# Mutations in a minibinder against molybdenum cofactor guanylyltransferase

The target is molybdenum cofactor guanylyltransferase from Sphingomonadales, possibly a single domain of the protein.

Target sequence: MTRLLGAILAGGRSQRFGSDKAVALLAGQSLIDRVVAALAPQVDSMVLVGRAGDIAAIPDRPLPDLGPLGGLNAALHHARAQGYPAVMTVGCDMPVLPPDLAERLRASGCPSYVEAIPIIGLWPADLADQLDIFLASDRRRSMRGWATEVGAAVLSLAEDLPNINTPDDLSLLARTFPRD

The starting binder is a 68-residue minibinder: MRRFQFSLMRRKPDGLHILYRGYIDHPDGDPSAQEVVDHARRENPDIPADIPPEDLLVTARPAEELPR

Backbone model:
């Protein structure tokens, strides 16, 4: 059993994690609340990355505004410091995730990523120092460029996922978790 | 009777930590957050009793209707 840290990459855009309600069944009042609910069944711990002011949040590393790789770098260093051998990344704009996404990423390899949505990936925490070097270089600072650099395996999510960007998909999820 | 997959989490300065995952069967509508907490504690007595309520979070989703 490999401990997995979930990292919700929210760099550069300020969104608070939830309304700080201590006990809530989330149909999601915010996009981030919905991402938390989708990720919680699949990881051992979670952090928000790139937002200030939340006690469960960490800042991008080494600097703000480096895109999602700044968030990944922060998450890898945090994971290593906290004893998580791997990080699963998702974006804050993906409120509907397959319930077996972590399992499928592990089966594809570590590192691995979703080619169509490169912010979604699985990364060994041991890559933290290598990402420091990558970010300091003059190379492209993209998730896809990083994935190529480390030879990350590709997971094709589009063939195995319902269309998650339509209003009907979000409405169906909301009806599945009705408000009182 | 409908089955929900739930996750019980603890908010800490270093992240949201999953304390317990399980399933709860509920007769009508969604289970309340307190019903899930009470159920989780019955299934796993090792869940610390002294967690401040503001640090205890619950998510629940119908087990048979999750997207793939």
């Amino acid at each position: 059993m490999t401990r997995l840290l979930g990292a919700i990459l929210a760099g550069g855009r300020s969104q608070r994690f939830g309304s700080d309600k201590a006990v809530a069944l989330l149909a999601g009042q915010s996009l981030i609340d919905r991402v938390v609910a989708a990720l919680a069944p699949q990881v051992d711990s979670m952090v928000l990355v790139g937002r200030a002011g939340d006690i469960a949040a960490i800042p991008d590393r080494p600097l703000p505004d480096l895109g999602p790789l700044g968030g990944l770098n922060a998450a890898l260093h945090h994971a290593r410091a906290q004893g998580y051998p791997a990080v699963m990344t998702v974006g804050c704009d993906m409120p509907v995730l397959p319930p077996d996404l972590a399992e499928r990423l592990r089966a594809s390899g570590c590192p691995s990523y979703v080619e169509a949505i490169p912010i979604i990936g699985l990364w060994p925490a041991d890559l933290a120092d290598q990402l420091d070097i990558f970010l300091a270089s003059d190379r492209r600072r993209s998730m896809r460029g990083w994935a190529t650099e480390v030879g990350a395996a590709v997971l094709s999510l589009a063939e195995d996922l319902p269309n998650i960007n339509t209003p009907d998909d979000l409405s169906l999820l909301a009806r599945t978790f009705p408000r009182d | 009777m409908r089955r929900f997959q739930f996750s019980l989490m603890r908010r800490k300065p270093d992240g949201l930590h999953i304390l317990y995952r399980g399933y709860i069967d509920h007769p009508d509508g969604d289970p309340s957050a307190q019903e899930v907490v009470d159920h989780a504690r019955r299934e796993n007595p090792d869940i610390p009793a002294d967690i401040p309520p503001e640090d205890l979070l619950v998510t629940a989703r119908p087990a048979e209707e999750l997207p793939r």

The site on the target includes a helix bearing Val36, Ala37, Ala40 and Pro41, a short loop at Val43 and Asp44, and a strand from Ser45 to Val47. Target His78, Gln82 and Pro99 lie at its margins. The binder's second strand pairs with the target backbone at Asp44 and Met46.

All structures and changes in binding described here come from computation, not experiment. Each step mutates the best design so far, called the parent sequence, and is compared with it.

## 1. His17Gly

The His17Gly variant is predicted to perform far worse than the parent sequence. Binder His17, on the second strand, rests against target Ser45, whereas glycine only grazes Asp44 and Ser45. The binder shifts, and its Asp14 loses both a backbone hydrogen bond to target His78 and contact with Gln82. Glycine probably costs packing as well as strand rigidity, and the mutation is dropped.

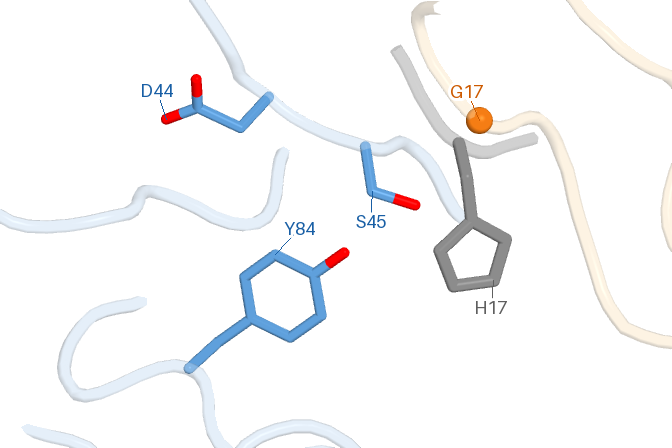
His17Gly beside target Asp44, Ser45 and Tyr84, with the old side chain in gray, the new residue in orange and target residues in blue. Each close-up shows one of several predicted models, with close polar atoms joined by dashes; the text counts only contacts that most of the models share.

## 2. Gly15Asp

Gly15Asp is likely a setback for predicted binding. Binder Gly15, on the second strand, lies lightly against target Ser45, Met46, Val47 and Ala56. Aspartate packs against Ser45, while binder Ile18 exchanges target Ala40 for Val43 and Ser45. A charged side chain may be hard to accommodate so close to the target strand. Glycine stays.

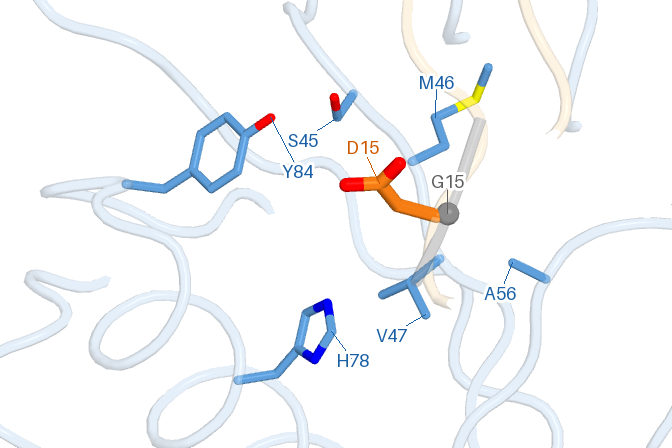
Gly15Asp with target Ser45, Met46, Val47 and Ala56.

## 3. Asp14Glu

The Asp14Glu variant is expected to associate with the target about as readily as the parent sequence. Although the binder moves, this loop residue keeps its backbone hydrogen bond to target His78 and its contact with Gln82. Neither interaction appears sensitive to an extra methylene group. The mutation is not retained.

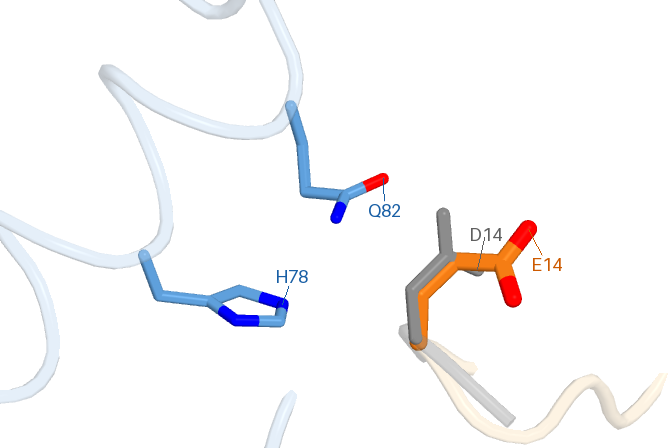
Asp14Glu next to target His78 and Gln82.

## 4. Thr59Ile

Thr59Ile amounts to a predicted setback. Binder Thr59, on the third strand, touches target Ala37, and isoleucine reaches Val36 as well. Target Ser45 now hydrogen bonds to binder His17 instead of the Leu16 backbone. The added nonpolar contact looks suitable for this helix, so the contacts do not explain the decline. Threonine stays.

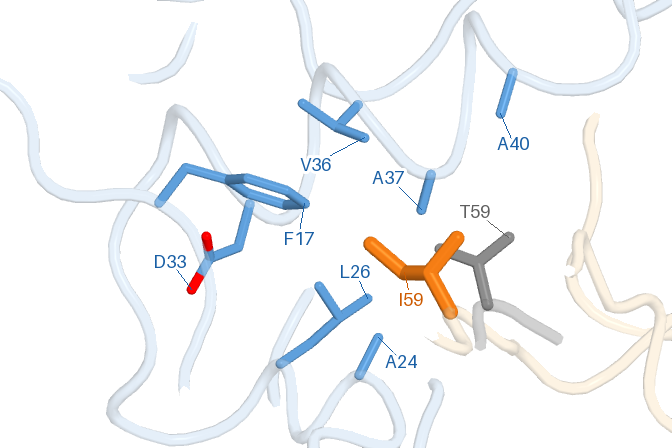
Thr59Ile near target Val36, Ala37 and Ala40.

## 5. Met9Phe + Asp30Asn + Val58Ala

With Met9Phe + Asp30Asn + Val58Ala, modeled binding drops sharply, and the binder cannot be placed reliably. In the parent sequence, first-strand Met9 lies against target Val36, while binder Asp30 and Val58 make no consistent target contact. A rigid ring might crowd the interface, or alanine might destabilize the third strand, but the effects cannot be separated. All three mutations are discarded.

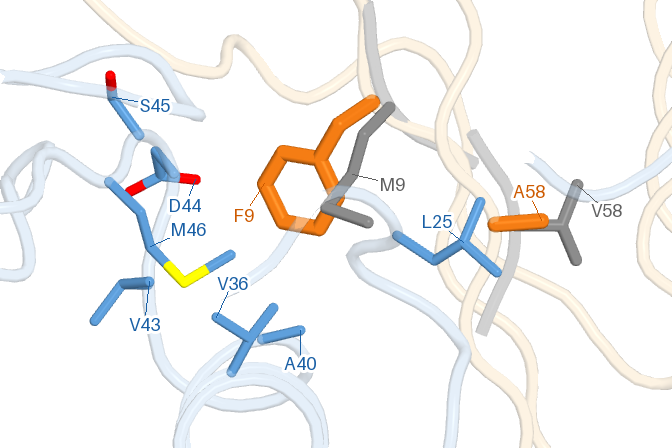
Met9Phe and Val58Ala with target Val36, Ala40 and Met46.

## 6. Asp14Glu + Leu16Phe + Leu66Phe

The modeled complex suggests that Asp14Glu + Leu16Phe + Leu66Phe loosens binding relative to the parent sequence. Binder Glu14 moves against target Val47, Ile58 and His78 and pairs with the Leu48 backbone. Binder Phe16 keeps its pairing with target Met46 and reaches Val36, but loses the backbone hydrogen bond to Ser45. Binder residue 66 still touches target Pro99. Because Asp14Glu alone is neutral, the phenylalanines or the combination are the likelier cause. None is kept.

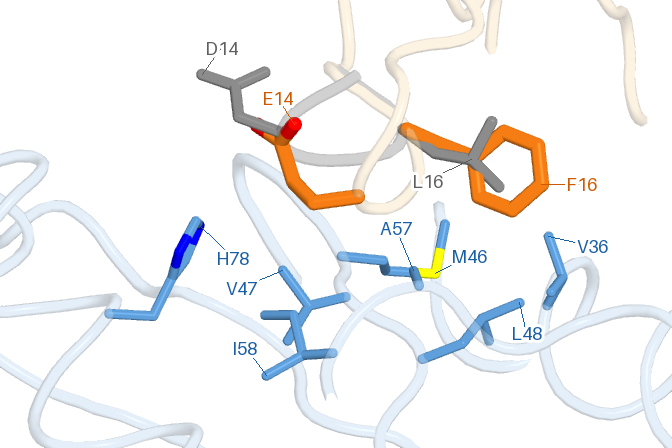
Leu16Phe and Asp14Glu among target Val36, Met46, Val47, Leu48, Ile58 and His78.

## 7. Asp55Glu

The Asp55Glu variant is predicted to perform on par with the parent sequence. Neither acid in this binder loop contacts the target consistently. The binder shifts, bringing its Arg61 against target Ala38. Target Ser45 switches hydrogen-bond partners as in step 4, suggesting that this switch need not be costly. The parent sequence is unchanged.

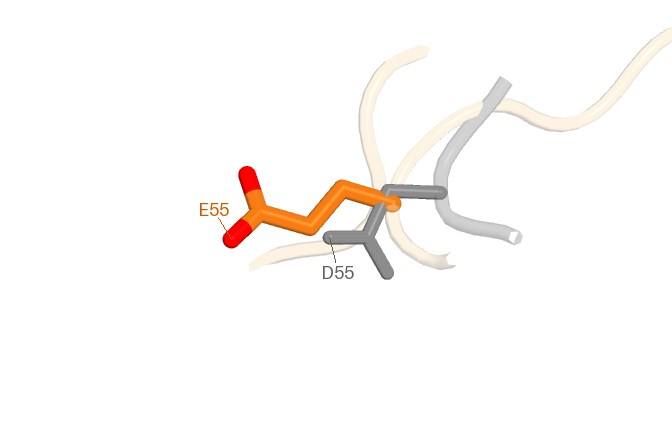
Asp55Glu, with no target residue near enough to be drawn.

## 8. Arg11Leu + Asp14Asn + Arg61Glu

Arg11Leu + Asp14Asn + Arg61Glu is likely a major setback, with no dependable binding geometry predicted. In the parent sequence, Arg11 brushes target Ile55, Asp14 engages target His78 and Gln82, and Arg61 has no stable partner. Removing both arginines makes the binder more negative, which may be unfavorable near target Asp44 and Asp54, although no single mutation can be blamed. The set is rejected.

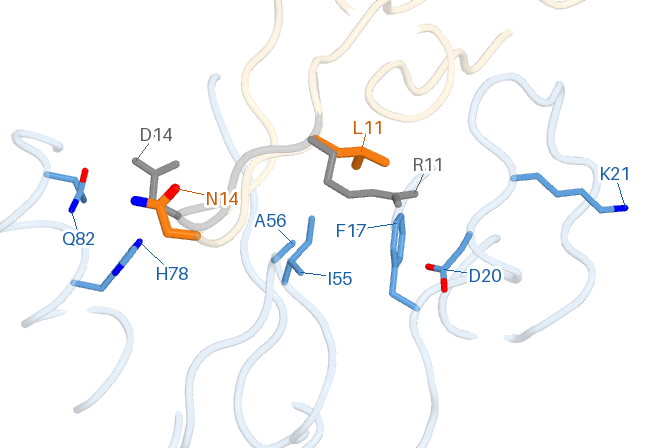
Asp14Asn and Arg11Leu, superimposed on the parent's pose, near target Ile55, Ala56, His78 and Gln82.

## 9. Leu16Val + Ala33Ile + Val37Trp

The Leu16Val + Ala33Ile + Val37Trp variant is expected to associate less readily than the parent sequence. Binder Val16 still pairs with target Met46 and adds contact with Ile55, but no longer hydrogen bonds to Ser45. On the binder helix, previously clear of the target at both positions, Ile33 skims target Phe177 and Trp37 finds no partner. These larger residues might disturb the binder's fold, though the contacts leave the cause open. None carries forward.

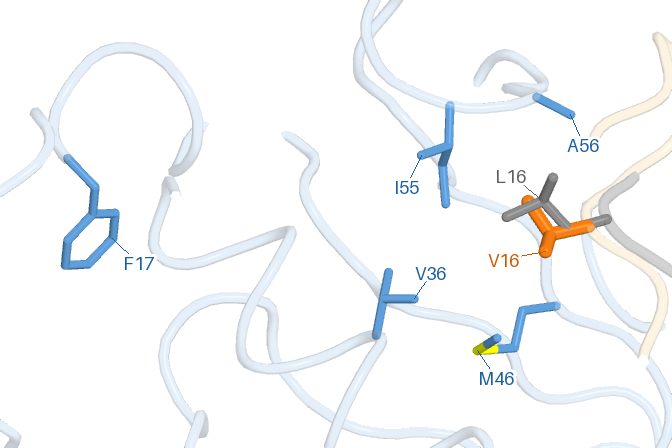
Leu16Val beside target Val36, Met46 and Ile55.

## 10. Asp30Glu

Asp30Glu is computed to be a neutral change. This binder loop position has no persistent target contact before or after, although a shift brings binder Pro67 against target Pro99. Keeping the same charge outside the main interface plausibly changes little. Aspartate stays.

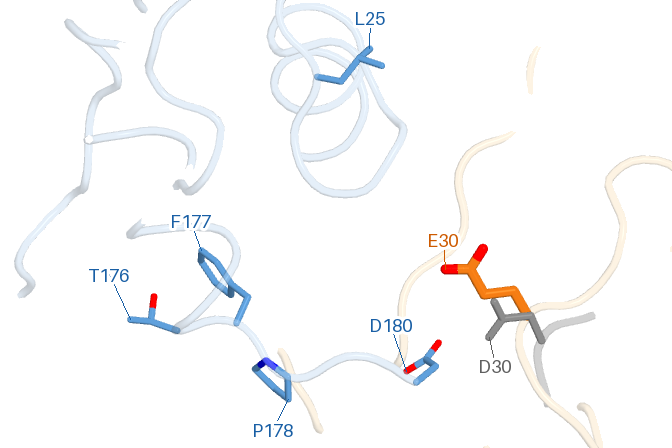
Asp30Glu with target Thr176, Phe177, Pro178 and Asp180.

## 11. His17Ile + Ser32Leu + Leu57Ile

On introducing His17Ile + Ser32Leu + Leu57Ile, modeled binding falls. Binder residue 17 gives up its packing against target Ser45 for glancing contacts with Asp44, Ser45 and Tyr84. Binder loop residue 32 remains unengaged, and third-strand Ile57 just reaches target Ala174 and Thr176. Binder Asp14 also loses target Gln82, and binder Leu16 its hydrogen bond to Ser45. The resemblance to step 1 suggests that histidine matters, though the other mutations may contribute. The parent sequence stands.

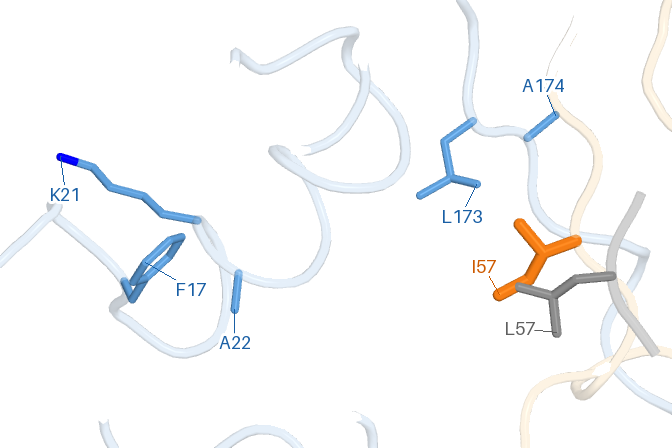
Leu57Ile near target Phe17, Lys21, Leu173 and Ala174.

## 12. Ile18Gln

The modeled complex suggests that Ile18Gln tightens binding relative to the parent sequence. Binder Ile18, on the second strand, rests against target Ala40 and Asp44 and pairs with the Asp44 backbone. Glutamine preserves the Asp44 interactions and adds hydrogen bonds to the backbone of target Ala40 and Val43. Carbonyl groups at the end of a helix often lack partners, so an amide probably suits this spot better than a hydrocarbon.

As the binder resettles, its Arg21 trades a hydrogen bond to target Ala40 for a salt bridge with Asp44. Binder Ser7 and Met9 gain contact with target Pro41 and Ala40, respectively. Ile18Gln enters the parent sequence.

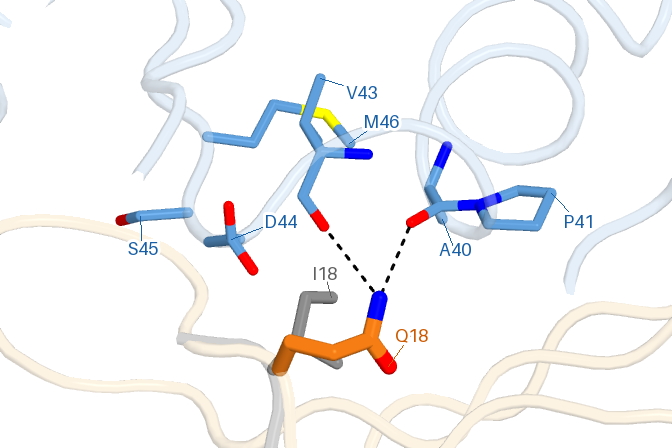
Ile18Gln with target Ala40, Pro41, Val43 and Asp44.

## 13. Leu16Ala + Tyr20His + Ala63Leu

The Leu16Ala + Tyr20His + Ala63Leu variant is predicted to perform better than the new parent sequence. Binder Ala16 loses leucine's packing against target Met46 and Ile55 but keeps its backbone hydrogen bonds to Ser45 and Met46. Binder residue 20 still has no lasting target contact. In a binder loop, Leu63 reaches target Pro99, which alanine did not.

The binder shifts so that its Gln5 touches target Pro99 and hydrogen bonds to that backbone, while its Arg11 bonds to the target Asp54 backbone. Binder Asp30 loses a salt bridge with target Arg175, and binder Ala33 and Val58 release Phe177. The new contacts may outweigh these losses, but no mutation can be credited individually. All three carry forward.

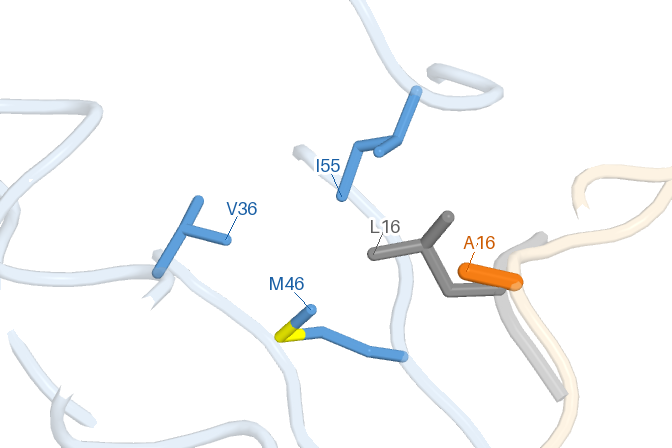
Leu16Ala beside target Val36, Met46 and Ile55.

## 14. Asp14Asn + Arg21Phe + Glu64Gln

Asp14Asn + Arg21Phe + Glu64Gln is likely a setback for computed binding. Binder Asn14 keeps its contacts and adds a hydrogen bond to target Gln82, while binder residue 64 remains unengaged. On the binder's second strand, Phe21 still touches target Pro41 but cannot reproduce arginine's hydrogen bonds to the Pro41 and Val43 backbone or its salt bridge with Asp44. That loss is the most plausible cause, though it is not tested alone. The set is dropped.

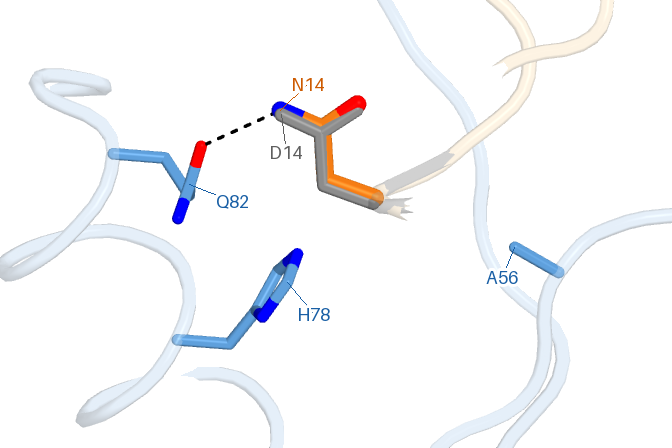
Asp14Asn near target Ala56, His78 and Gln82.

## 15. Gly15Ala + Arg21Glu + Arg61Lys

The Gly15Ala + Arg21Glu + Arg61Lys variant is expected to associate far less readily than the parent sequence, and no reliable complex emerges. Glutamate at binder position 21 would face target Asp44 with a like charge and could not donate arginine's hydrogen bonds. Alanine may crowd the target strand, and lysine may not match binder Arg61, which now touches target Ala38 and bonds to the Leu97 backbone. Their separate effects are unknown, and none is kept.

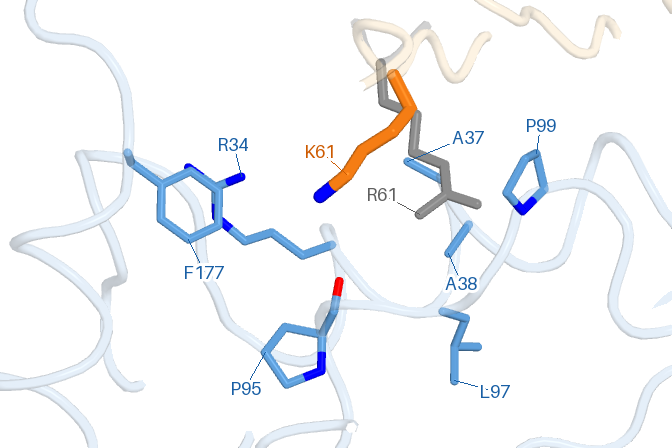
Arg61Lys, superimposed on the parent's pose, near target Ala38, Leu97 and Pro99.

## Final design and preferences of the site

The best design carries Leu16Ala + Ile18Gln + Tyr20His + Ala63Leu. It is predicted to bind far better than the starting binder, with a confidently modeled interface.

Final sequence: MRRFQFSLMRRKPDGAHQLHRGYIDHPDGDPSAQEVVDHARRENPDIPADIPPEDLLVTARPLEELPR

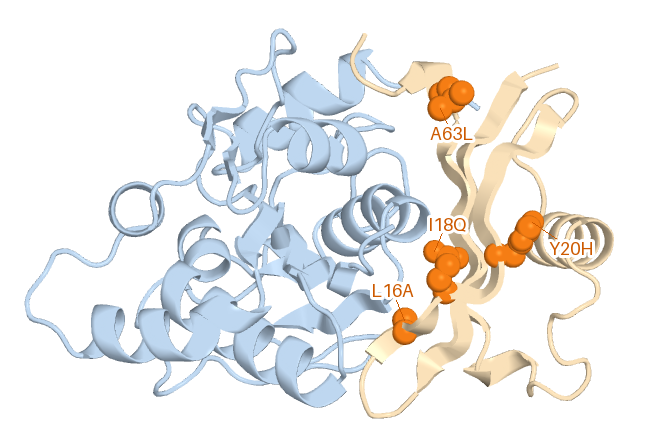
The final complex, with the target in pale blue, the binder in pale orange and side chains that differ from the start as orange spheres.

The predictions favor a binder strand that pairs with target Asp44 and Met46 and offers hydrogen-bond donors to the backbone at the end of the adjacent helix. Binder Gln18 supplies these to target Ala40 and Val43, and binder Arg21 to Pro41 and Val43 while also complementing the charge of Asp44. Histidine suits binder position 17, where it ultimately bonds to target Ser45 and Tyr84. Small residues fit at binder positions 15 and 16, and either acid serves at 14.

Around this core, the favored design packs binder Met9 against target Ala40, Ser45 and Met46, Thr59 against target Val36 and Ala37, and Gln5 and Leu63 against target Pro99. Binder Arg11 and Glu65 form salt bridges with target Asp54 and Arg34, respectively.

In the binder, the predictions disfavor glycine at 17, aspartate at 15 and isoleucine at 59. On the weaker evidence of combined mutations, they also discourage replacing Arg21 or placing phenylalanine at 9 or 16.